What a DUF370 protein asks of a nanobody

The most distinctive residue on this target's binding site is an arginine on a helix, its positive charge set beside a greasy phenylalanine. A binder has to answer both. The target is a DUF370 domain-containing protein from Thermoactinomycetaceae, and the binder is a nanobody, a single antibody domain that makes contact mostly through three loops, CDR1 to CDR3. Every structure and binding outcome described here is computed; none has been measured.

Target: MFVHLGGNKMIRTRDVIAILDASSPHIFPFVDRARREGRYVVIAPRDVKSIIVTDTLVYASPISSHTLMKRASEGPDRLLRSRRLPGSDQESRE
Starting nanobody: DVQLQASGGGSVQAGGSLRLSCVASQNISTLFWPGWYRQVPGSQRERVALILDEAILYAGSVEGRFTISRDNAKNSIYLQMNNLKPEDSAVYYCRAALNGGYWGQGTQVTVSS

This is the structural model for those sequences.
């Protein structure tokens, strides 16, 4: 089964580790390292909304993570989910 | 090639805790996606938890119960497993992406009800 990432790019659903919101700051170092090491594939040059992590490559897609998760989901236990940012939860405050 | 050796498995009753350790043969900070996997006999290996630099990812079935962590000085990653369930019984492996086909021996975790 394949998932369409936008443009003409399709990848196998089983190769997908996670589908992340591109605006999440905690993934920026990971994306930067993927780019530096030649593992970053941009589907469209503008308006990146999601980051799709696989065992080999990282894709930047103009389609939202919510939409892609609907397309790719075989069940919640197949995709890994990112931990929420500490600031958004305010768990460590007084 | 990077060698990753998992240890710390054992037998516990449901609701118990275990802490798994994984030691890498080289600087763990250079590894891509270091993390934990598990396999029940007769099934495919499944992803449990991964570290993507500053981002941490969990399988939904273990979120809130398992915590992955890293100690770069000891070239180690850990998996703290709390509130264990019989469904968590498996051989646990640690691996990084692009580590070829090597999985190592893993460590057995057995949770009895």
């Amino acid at each position: 089964m394949f998932v369409h990432l936008g443009g003409n790019k399709m990848i196998r659903t089983r190769d997908v580790i996670a589908i992340l919101d591109a605006s999440s700051p905690h993934i920026f170092p990971f994306v930067d390292r993927a780019r530096r090491e030649g593992r970053y594939v941009v589907i469209a040059p503008r308006d990146v909304k999601s980051i799709i992590v696989t065992d080999t490559l990282v894709y930047a897609s103009p389609i939202s993570s919510h939409t892609l998760m609907k397309r790719a989901s075989e069940g919640p236990d197949r995709l890994l989910r990112s931990r929420r940012l500490p600031g958004s939860d305010q768990e460590s405050r007084e | 090639d990077v060698q990753l050796q998992a240890s710390g498995g054992g037998s516990v009753q449901a609701g118990g805790s275990l802490r798994l350790s994984c030691v890498a043969s080289q600087n763990i900070s250079t590894l891509f996606w270091p993390g934990w996997y598990r396999q029940v006999p007769g099934s495919q290996r499944e992803r449990v938890a991964l570290i993507l630099d500053e981002a941490i990812l969990y399988a939904g079935s273990v979120e809130g119960r398992f915590t992955i962590s890293r100690d770069n000085a000891k070239n180690s990653i850990y998996l703290q497993m709390n509130n264990l369930k019989p469904e968590d019984s498996a051989v646990y492996y640690c691996r990084a992406a692009l580590n070829g086909g090597y999985w190592g021996q893993g460590t057995q975790v057995t949770v009895s009800s």

Residues are numbered sequentially along each chain. The arginine is the target's R33, and its neighbor is the target's F30. In the starting model, the nanobody's D53 forms a salt bridge with R33, while its W33 and L52 pack on F30. Further along CDR2, the binder's L50 and L57 cover a nonpolar patch around the target's A18 and L80, and I56 and Y58 pair backbone to backbone with the target's R83 and R81. Each variant below is compared with the best design so far.

1. The first variant combines F32Y in CDR1 with L50H and L52F in CDR2. F32 packs on the target's R33, E37 and R39, L50 on I17 and L80, and L52 on F30 and V53. With these swaps, the binder may well bind the target far less avidly, so the starting design stays in place. Y32 gains a side-chain hydrogen bond to the backbone of T54, and F52 still meets F30. H50 still sits against I17 and L80, where a polar ring is probably a poor match for nonpolar neighbors.

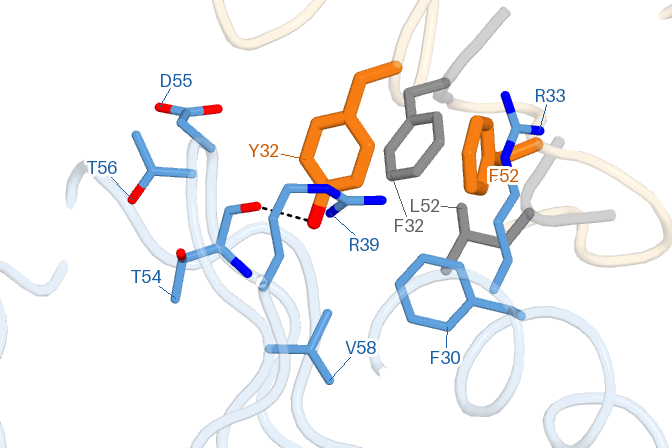
F32Y and L52F near the target's F30, R33, R39 and T54, with the old side chains gray, the new ones orange and the target's residues blue. Only one of the repeated predictions is pictured each time, with dashes for its possible hydrogen bonds; the discussion ignores those that don't recur across predictions.

2. Here F32Y returns with E54S and L57H, both in CDR2. E54 packs on the target's P29, and L57 lies across A18, L80, R81 and S82. As a binder for this target, the variant is predicted to be far worse than the best design so far, which is kept. The model can't place the three new side chains reliably, so there are no new contacts to read. One plausible factor is H57, which brings polarity to a largely nonpolar spot.

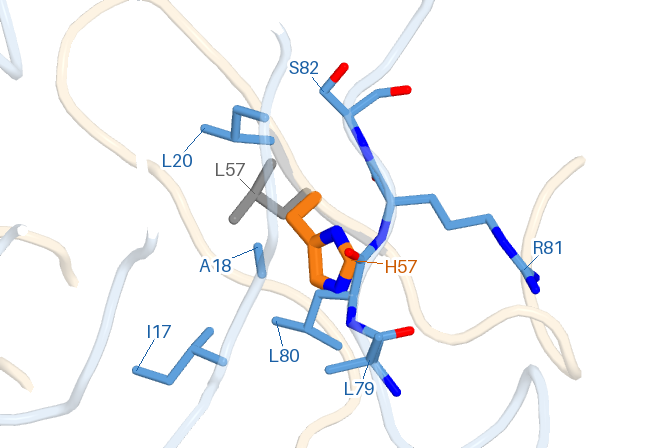
L57H, laid onto the earlier design's pose, beside the target's A18, L80, R81 and S82.

3. This variant carries L31F in CDR1 and L50F and L57W in CDR2. L31 offers a backbone hydrogen bond to the target's R33, while L50 and L57 share the patch around L80. Applied to this binder, the trio is predicted to be strongly detrimental to binding, and the starting design remains the reference. No dependable placement emerges for the new residues. Two larger aromatic side chains may simply be too bulky for the space the leucines fill.

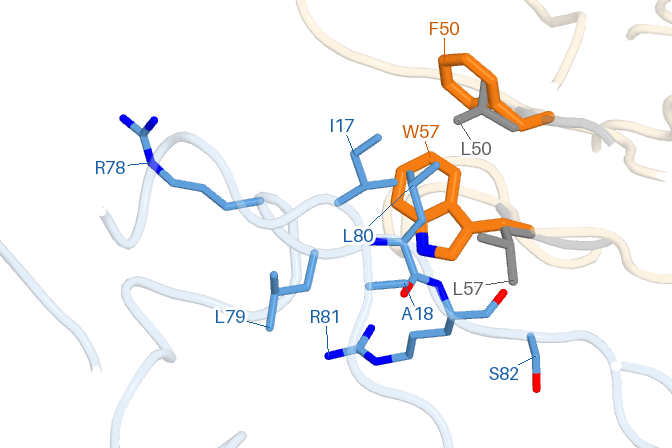
L50F and L57W, laid onto the earlier design's pose, near the target's I17, A18 and L80.

4. L31F now comes with A55L and Y58L, both in CDR2. A55 makes only slight contact with the target's H26 and I27, and Y58 pairs through its backbone with R81. Binding is predicted to improve over the starting design, and all three swaps are carried forward. L55 packs on H26, I27 and F30, and L58 keeps the backbone pairing. F31 itself has little contact with R33. The added nonpolar surface at position 55 is a likely contributor, though the swaps aren't tested separately.

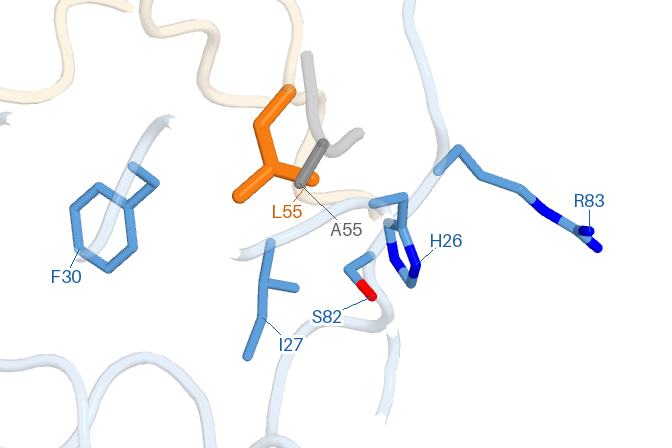
A55L beside the target's H26, I27 and F30.

5. The swaps are F32L, E54D and L57P. F32 now packs on the target's F30, R39 and D55; E54 pairs through its backbone with L85 and packs on S88; L57 covers A18, L80 and S82. According to the prediction, this variant binds the target far worse than the best design so far, which is unchanged. None of the three replacements settles into a trustworthy position. Proline's rigidity may suit position 57 badly, since its neighbors on both sides pair with the target's backbone.

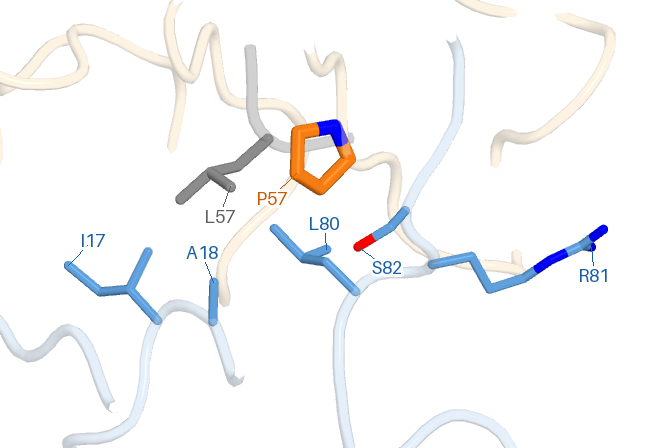
L57P near the target's A18, L80, R81 and S82.

6. Two swaps appear here, F31Q and E54D. F31 only grazes the target's R33, while E54 holds its backbone pairing with L85 and its packing on S88. With this pair, the binder may well bind the target far less avidly, and the best design so far stands. The whole pose shifts: D54 is left with slight contact to L85, and F32 loses F30 and R39. Aspartate keeps the negative charge but is shorter, so reduced reach is a reasonable suspect.

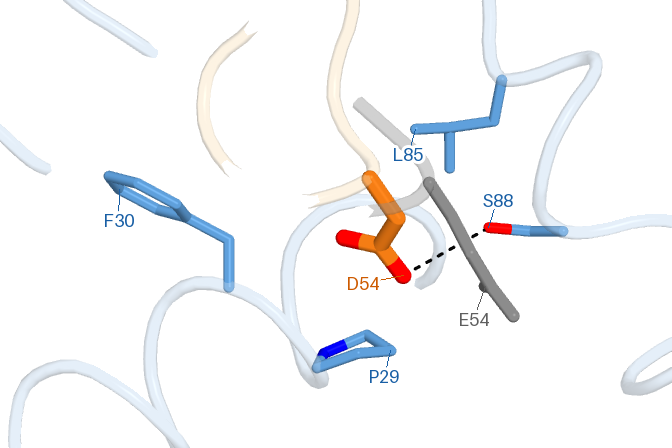
E54D near the target's P29, F30, L85 and S88.

7. F32L and L57I are joined by L52I. F32 packs on the target's F30, R39 and D55, L52 on F30 and R33, and L57 on A18, L80 and S82. As a binder for this target, the variant is predicted to be far worse than the best design so far, and nothing is carried forward. The new side chains have no reliable placement. All three swaps stay nonpolar, so polarity can't be the explanation; losing the aromatic ring at position 32 may matter.

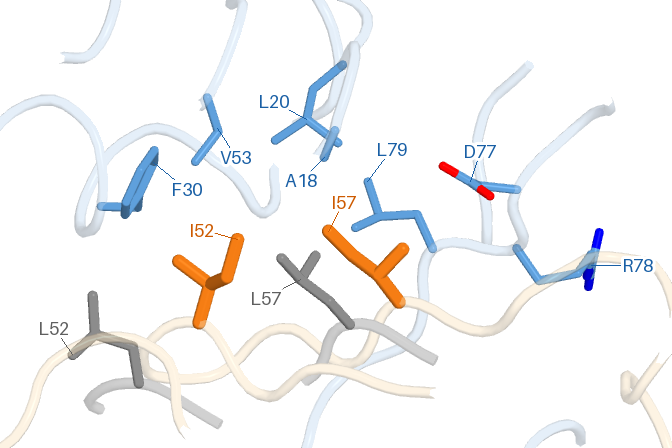
L52I and L57I near the target's A18, F30 and V53.

8. This variant has S29R in CDR1, with L55F and L58I in CDR2. S29 makes a backbone hydrogen bond to the target's R33, L55 packs on H26, I27 and F30, and L58 pairs through its backbone with R81. The trio is predicted to be detrimental to binding, so the best design so far is retained. Yet all three positions keep their listed contacts, and the only loss is F32's packing on D55. The contacts don't really explain the result.

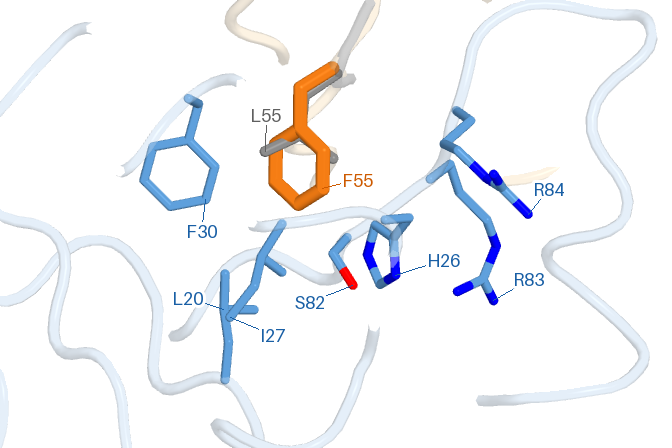
L55F beside the target's H26, I27 and F30.

9. F32Y is paired with L57D. F32 packs on the target's F30, R39 and D55, and L57 on A18, L80 and S82. Binding is predicted to deteriorate sharply versus the best design so far, which stays as it was. Neither new side chain can be placed with confidence. An acidic group at position 57 would face mainly nonpolar surface, a likely mismatch.

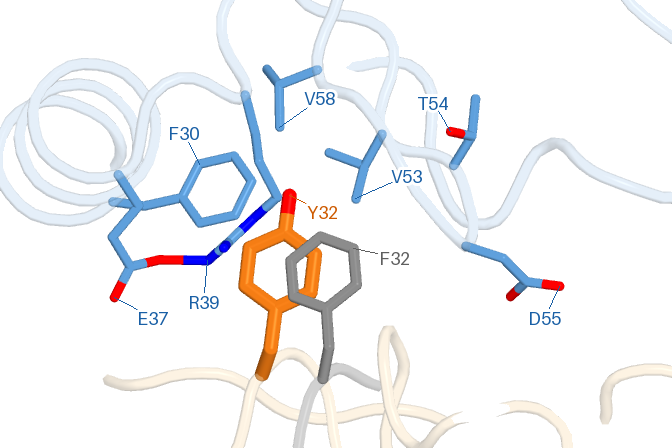
F32Y near the target's F30, R39, T54 and D55.

10. S29G and W33I in CDR1 are combined with L98F in CDR3. S29 gives R33 a backbone hydrogen bond, W33 packs on the target's F30 and V53, and L98 packs on T56. According to the prediction, this variant binds the target about as well as the best design so far, which is kept. G29 retains the backbone bond, I33 keeps F30 but loses V53, and F98 adds R39. Elsewhere, L55 loses F30 while L52 gains V53, so gains and losses may roughly cancel.

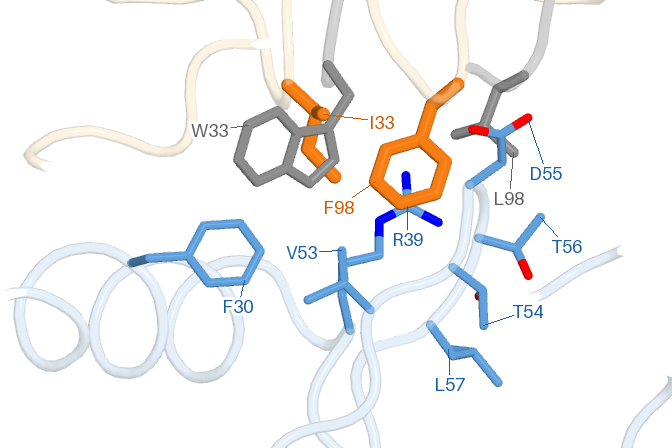
W33I and L98F near the target's F30, R39, V53 and T56.

11. The swaps are D53T, L55F and L57I, all in CDR2. D53 forms the salt bridge with the target's R33, L55 packs on H26, I27 and F30, and L57 on A18, L80 and S82. With these changes, the binder may well bind the target far less avidly, and the best design so far holds its place. The model gives no dependable position for any of them. Threonine has no charge to offer R33, which probably hurts.

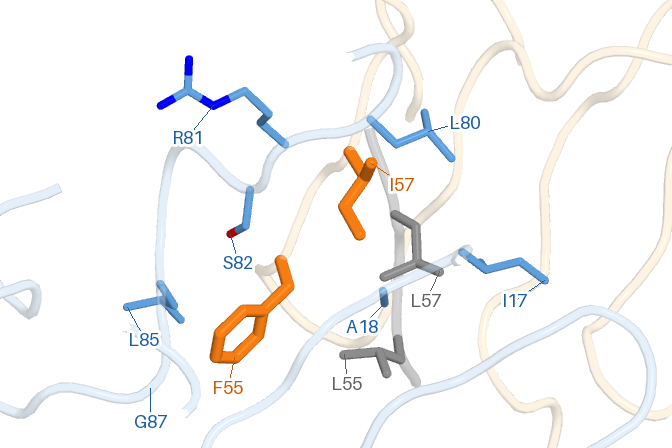
L55F and L57I near the target's A18, L80 and S82.

12. F32Y comes with D53E and, in CDR3, G100S. F32 packs on the target's F30, R39 and D55, D53 bridges to R33, and G100 has no lasting target contact. As a binder for this target, the variant is predicted to be better than the best design so far, and all three swaps are carried forward. Y32 keeps R39 and D55 and adds a side-chain hydrogen bond to the backbone of T54. E53 keeps the salt bridge and also packs on P29 and F30, perhaps because glutamate is longer. S100 still touches nothing steadily.

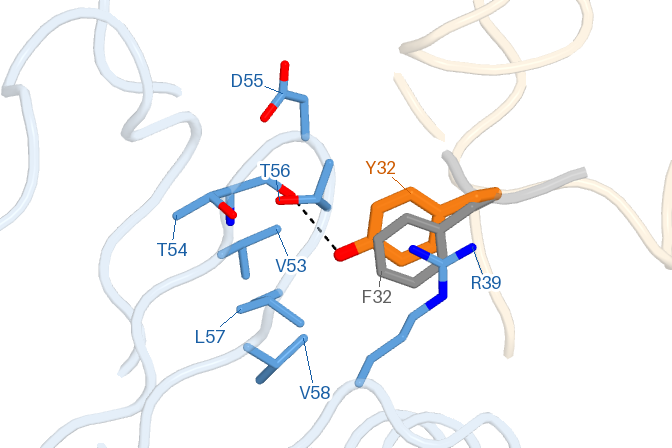
F32Y near the target's R39, T54 and D55.

13. Here F31L and Y32N in CDR1 meet I51K in CDR2. F31 makes a backbone hydrogen bond to the target's R33, Y32 packs on R39 and D55 and bonds to T54's backbone, and I51 packs on L85. The trio is predicted to be strongly detrimental to binding, so the best design so far is unchanged. The pose moves, and all three positions lose their steady contacts. Asparagine lacks tyrosine's aromatic ring, and lysine puts a charge where isoleucine met a leucine; either could contribute.

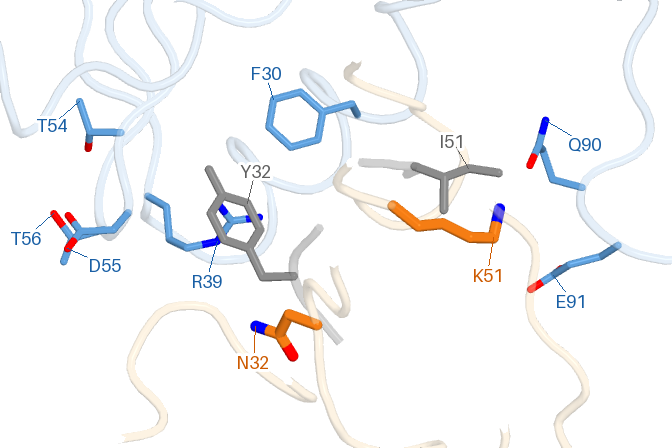
Y32N and I51K near the target's R39, T54 and D55.

14. L50I, E53Y and L98V are tried together. L50 packs on the target's L80, E53 bridges to R33 and packs on P29 and F30, and L98 packs on I17 and D55. Binding is predicted to deteriorate sharply versus the best design so far, which remains. I50 touches I17 and L80, and Y53 gains a hydrogen bond to E37, but V98 has no steady contact and CDR1's backbone bonds to R33 disappear. Tyrosine's lack of a negative charge to pair with R33 is a probable cost.

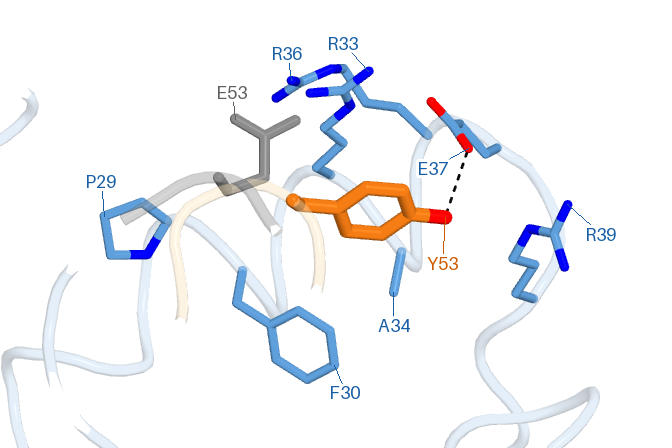
E53Y near the target's F30, R33, A34 and E37.

15. E54Y is combined with L57D. E54 packs on the target's P29 and S88 and pairs through its backbone with L85, while L57 covers A18, L80 and S82. According to the prediction, this variant binds the target far worse than the best design so far, and neither swap is kept. Both new side chains lack a reliable placement. Aspartate's charge again seems ill suited to the nonpolar patch, though the tyrosine may share the blame.

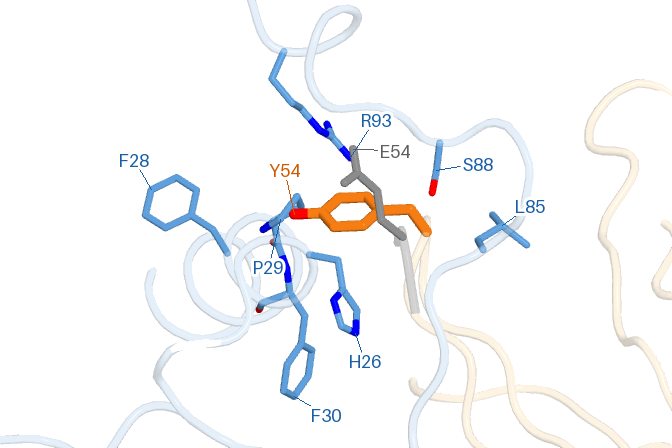
E54Y, laid onto the earlier design's pose, near the target's P29, L85 and S88.

16. The swaps are L55T in CDR2 and G101A in CDR3. L55 packs on the target's H26, I27 and F30, while G101 has no steady target contact. With this pair, the binder may well bind the target more avidly, and both swaps are carried forward. T55 still packs on H26 and F30 and adds a side-chain hydrogen bond to H26's backbone. Y32 also gains one to the backbone of the target's L57. Threonine's mix of polar and nonpolar character may suit this spot, while A101 still makes no steady contact.

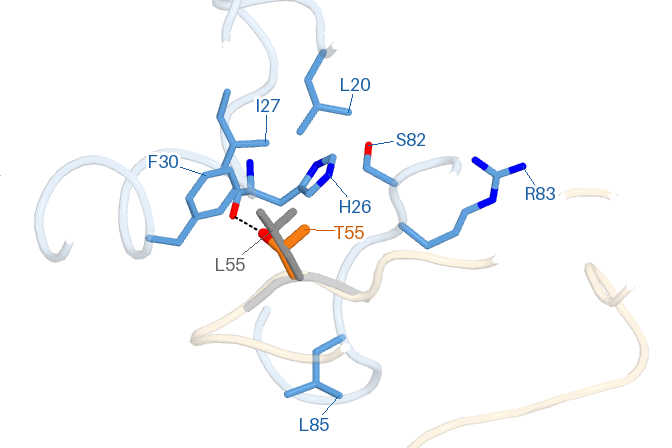
L55T beside the target's H26, I27 and F30.

That last variant is the overall best, and it is predicted to bind far better than the starting design.

Final nanobody: DVQLQASGGGSVQAGGSLRLSCVASQNISTFYWPGWYRQVPGSQRERVALILEETILLAGSVEGRFTISRDNAKNSIYLQMNNLKPEDSAVYYCRAALNSAYWGQGTQVTVSS

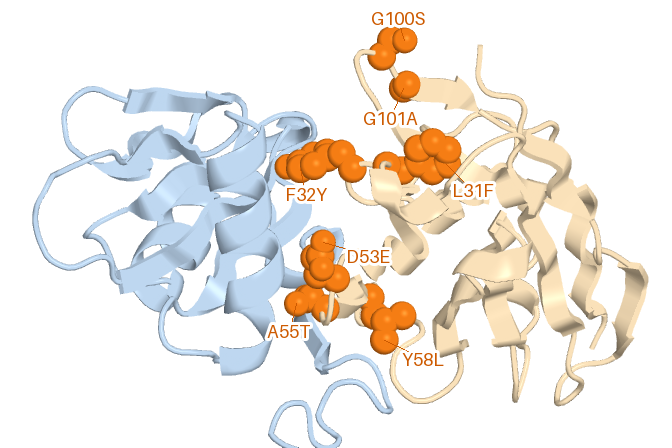
The whole final complex, with the target pale blue, the binder pale orange and the side chains that differ from the start shown as orange spheres.

What does this target want from a binder? The predictions favor an acid at position 53 to pair with the target's R33. Aspartate and glutamate both form that salt bridge, and glutamate is in the best design; threonine and tyrosine appear only in variants predicted to be far worse. Position 32 seems to want an aromatic residue. Tyrosine is in the final design, although it also featured in several losing combinations, while leucine and asparagine never featured in a winning one.

The nonpolar patch around the target's A18 and L80 favors leucine at positions 50 and 57. Position 57 is the most consistent warning: histidine, tryptophan, proline, isoleucine and aspartate all came in variants predicted to be far worse, though always with other swaps. Glutamate at 54 also looks worth keeping, since serine, aspartate and tyrosine all fared badly there, again in company. Position 55 favors a side chain that can reach H26 and F30, with leucine and then threonine accompanying gains and phenylalanine accompanying losses.

Some of the interface depends on backbone more than side chain. Positions 56 and 58 pair with the target's strand, and 58 keeps that pairing as tyrosine, leucine or isoleucine. R47, never changed, bridges to the target's D55 and is best left alone. The swaps at 100 and 101 make no steady contact, so their share in the gains remains open. Above all, the predictions advise against putting charge or extra bulk on the patch around L80, or removing the acid that faces R33.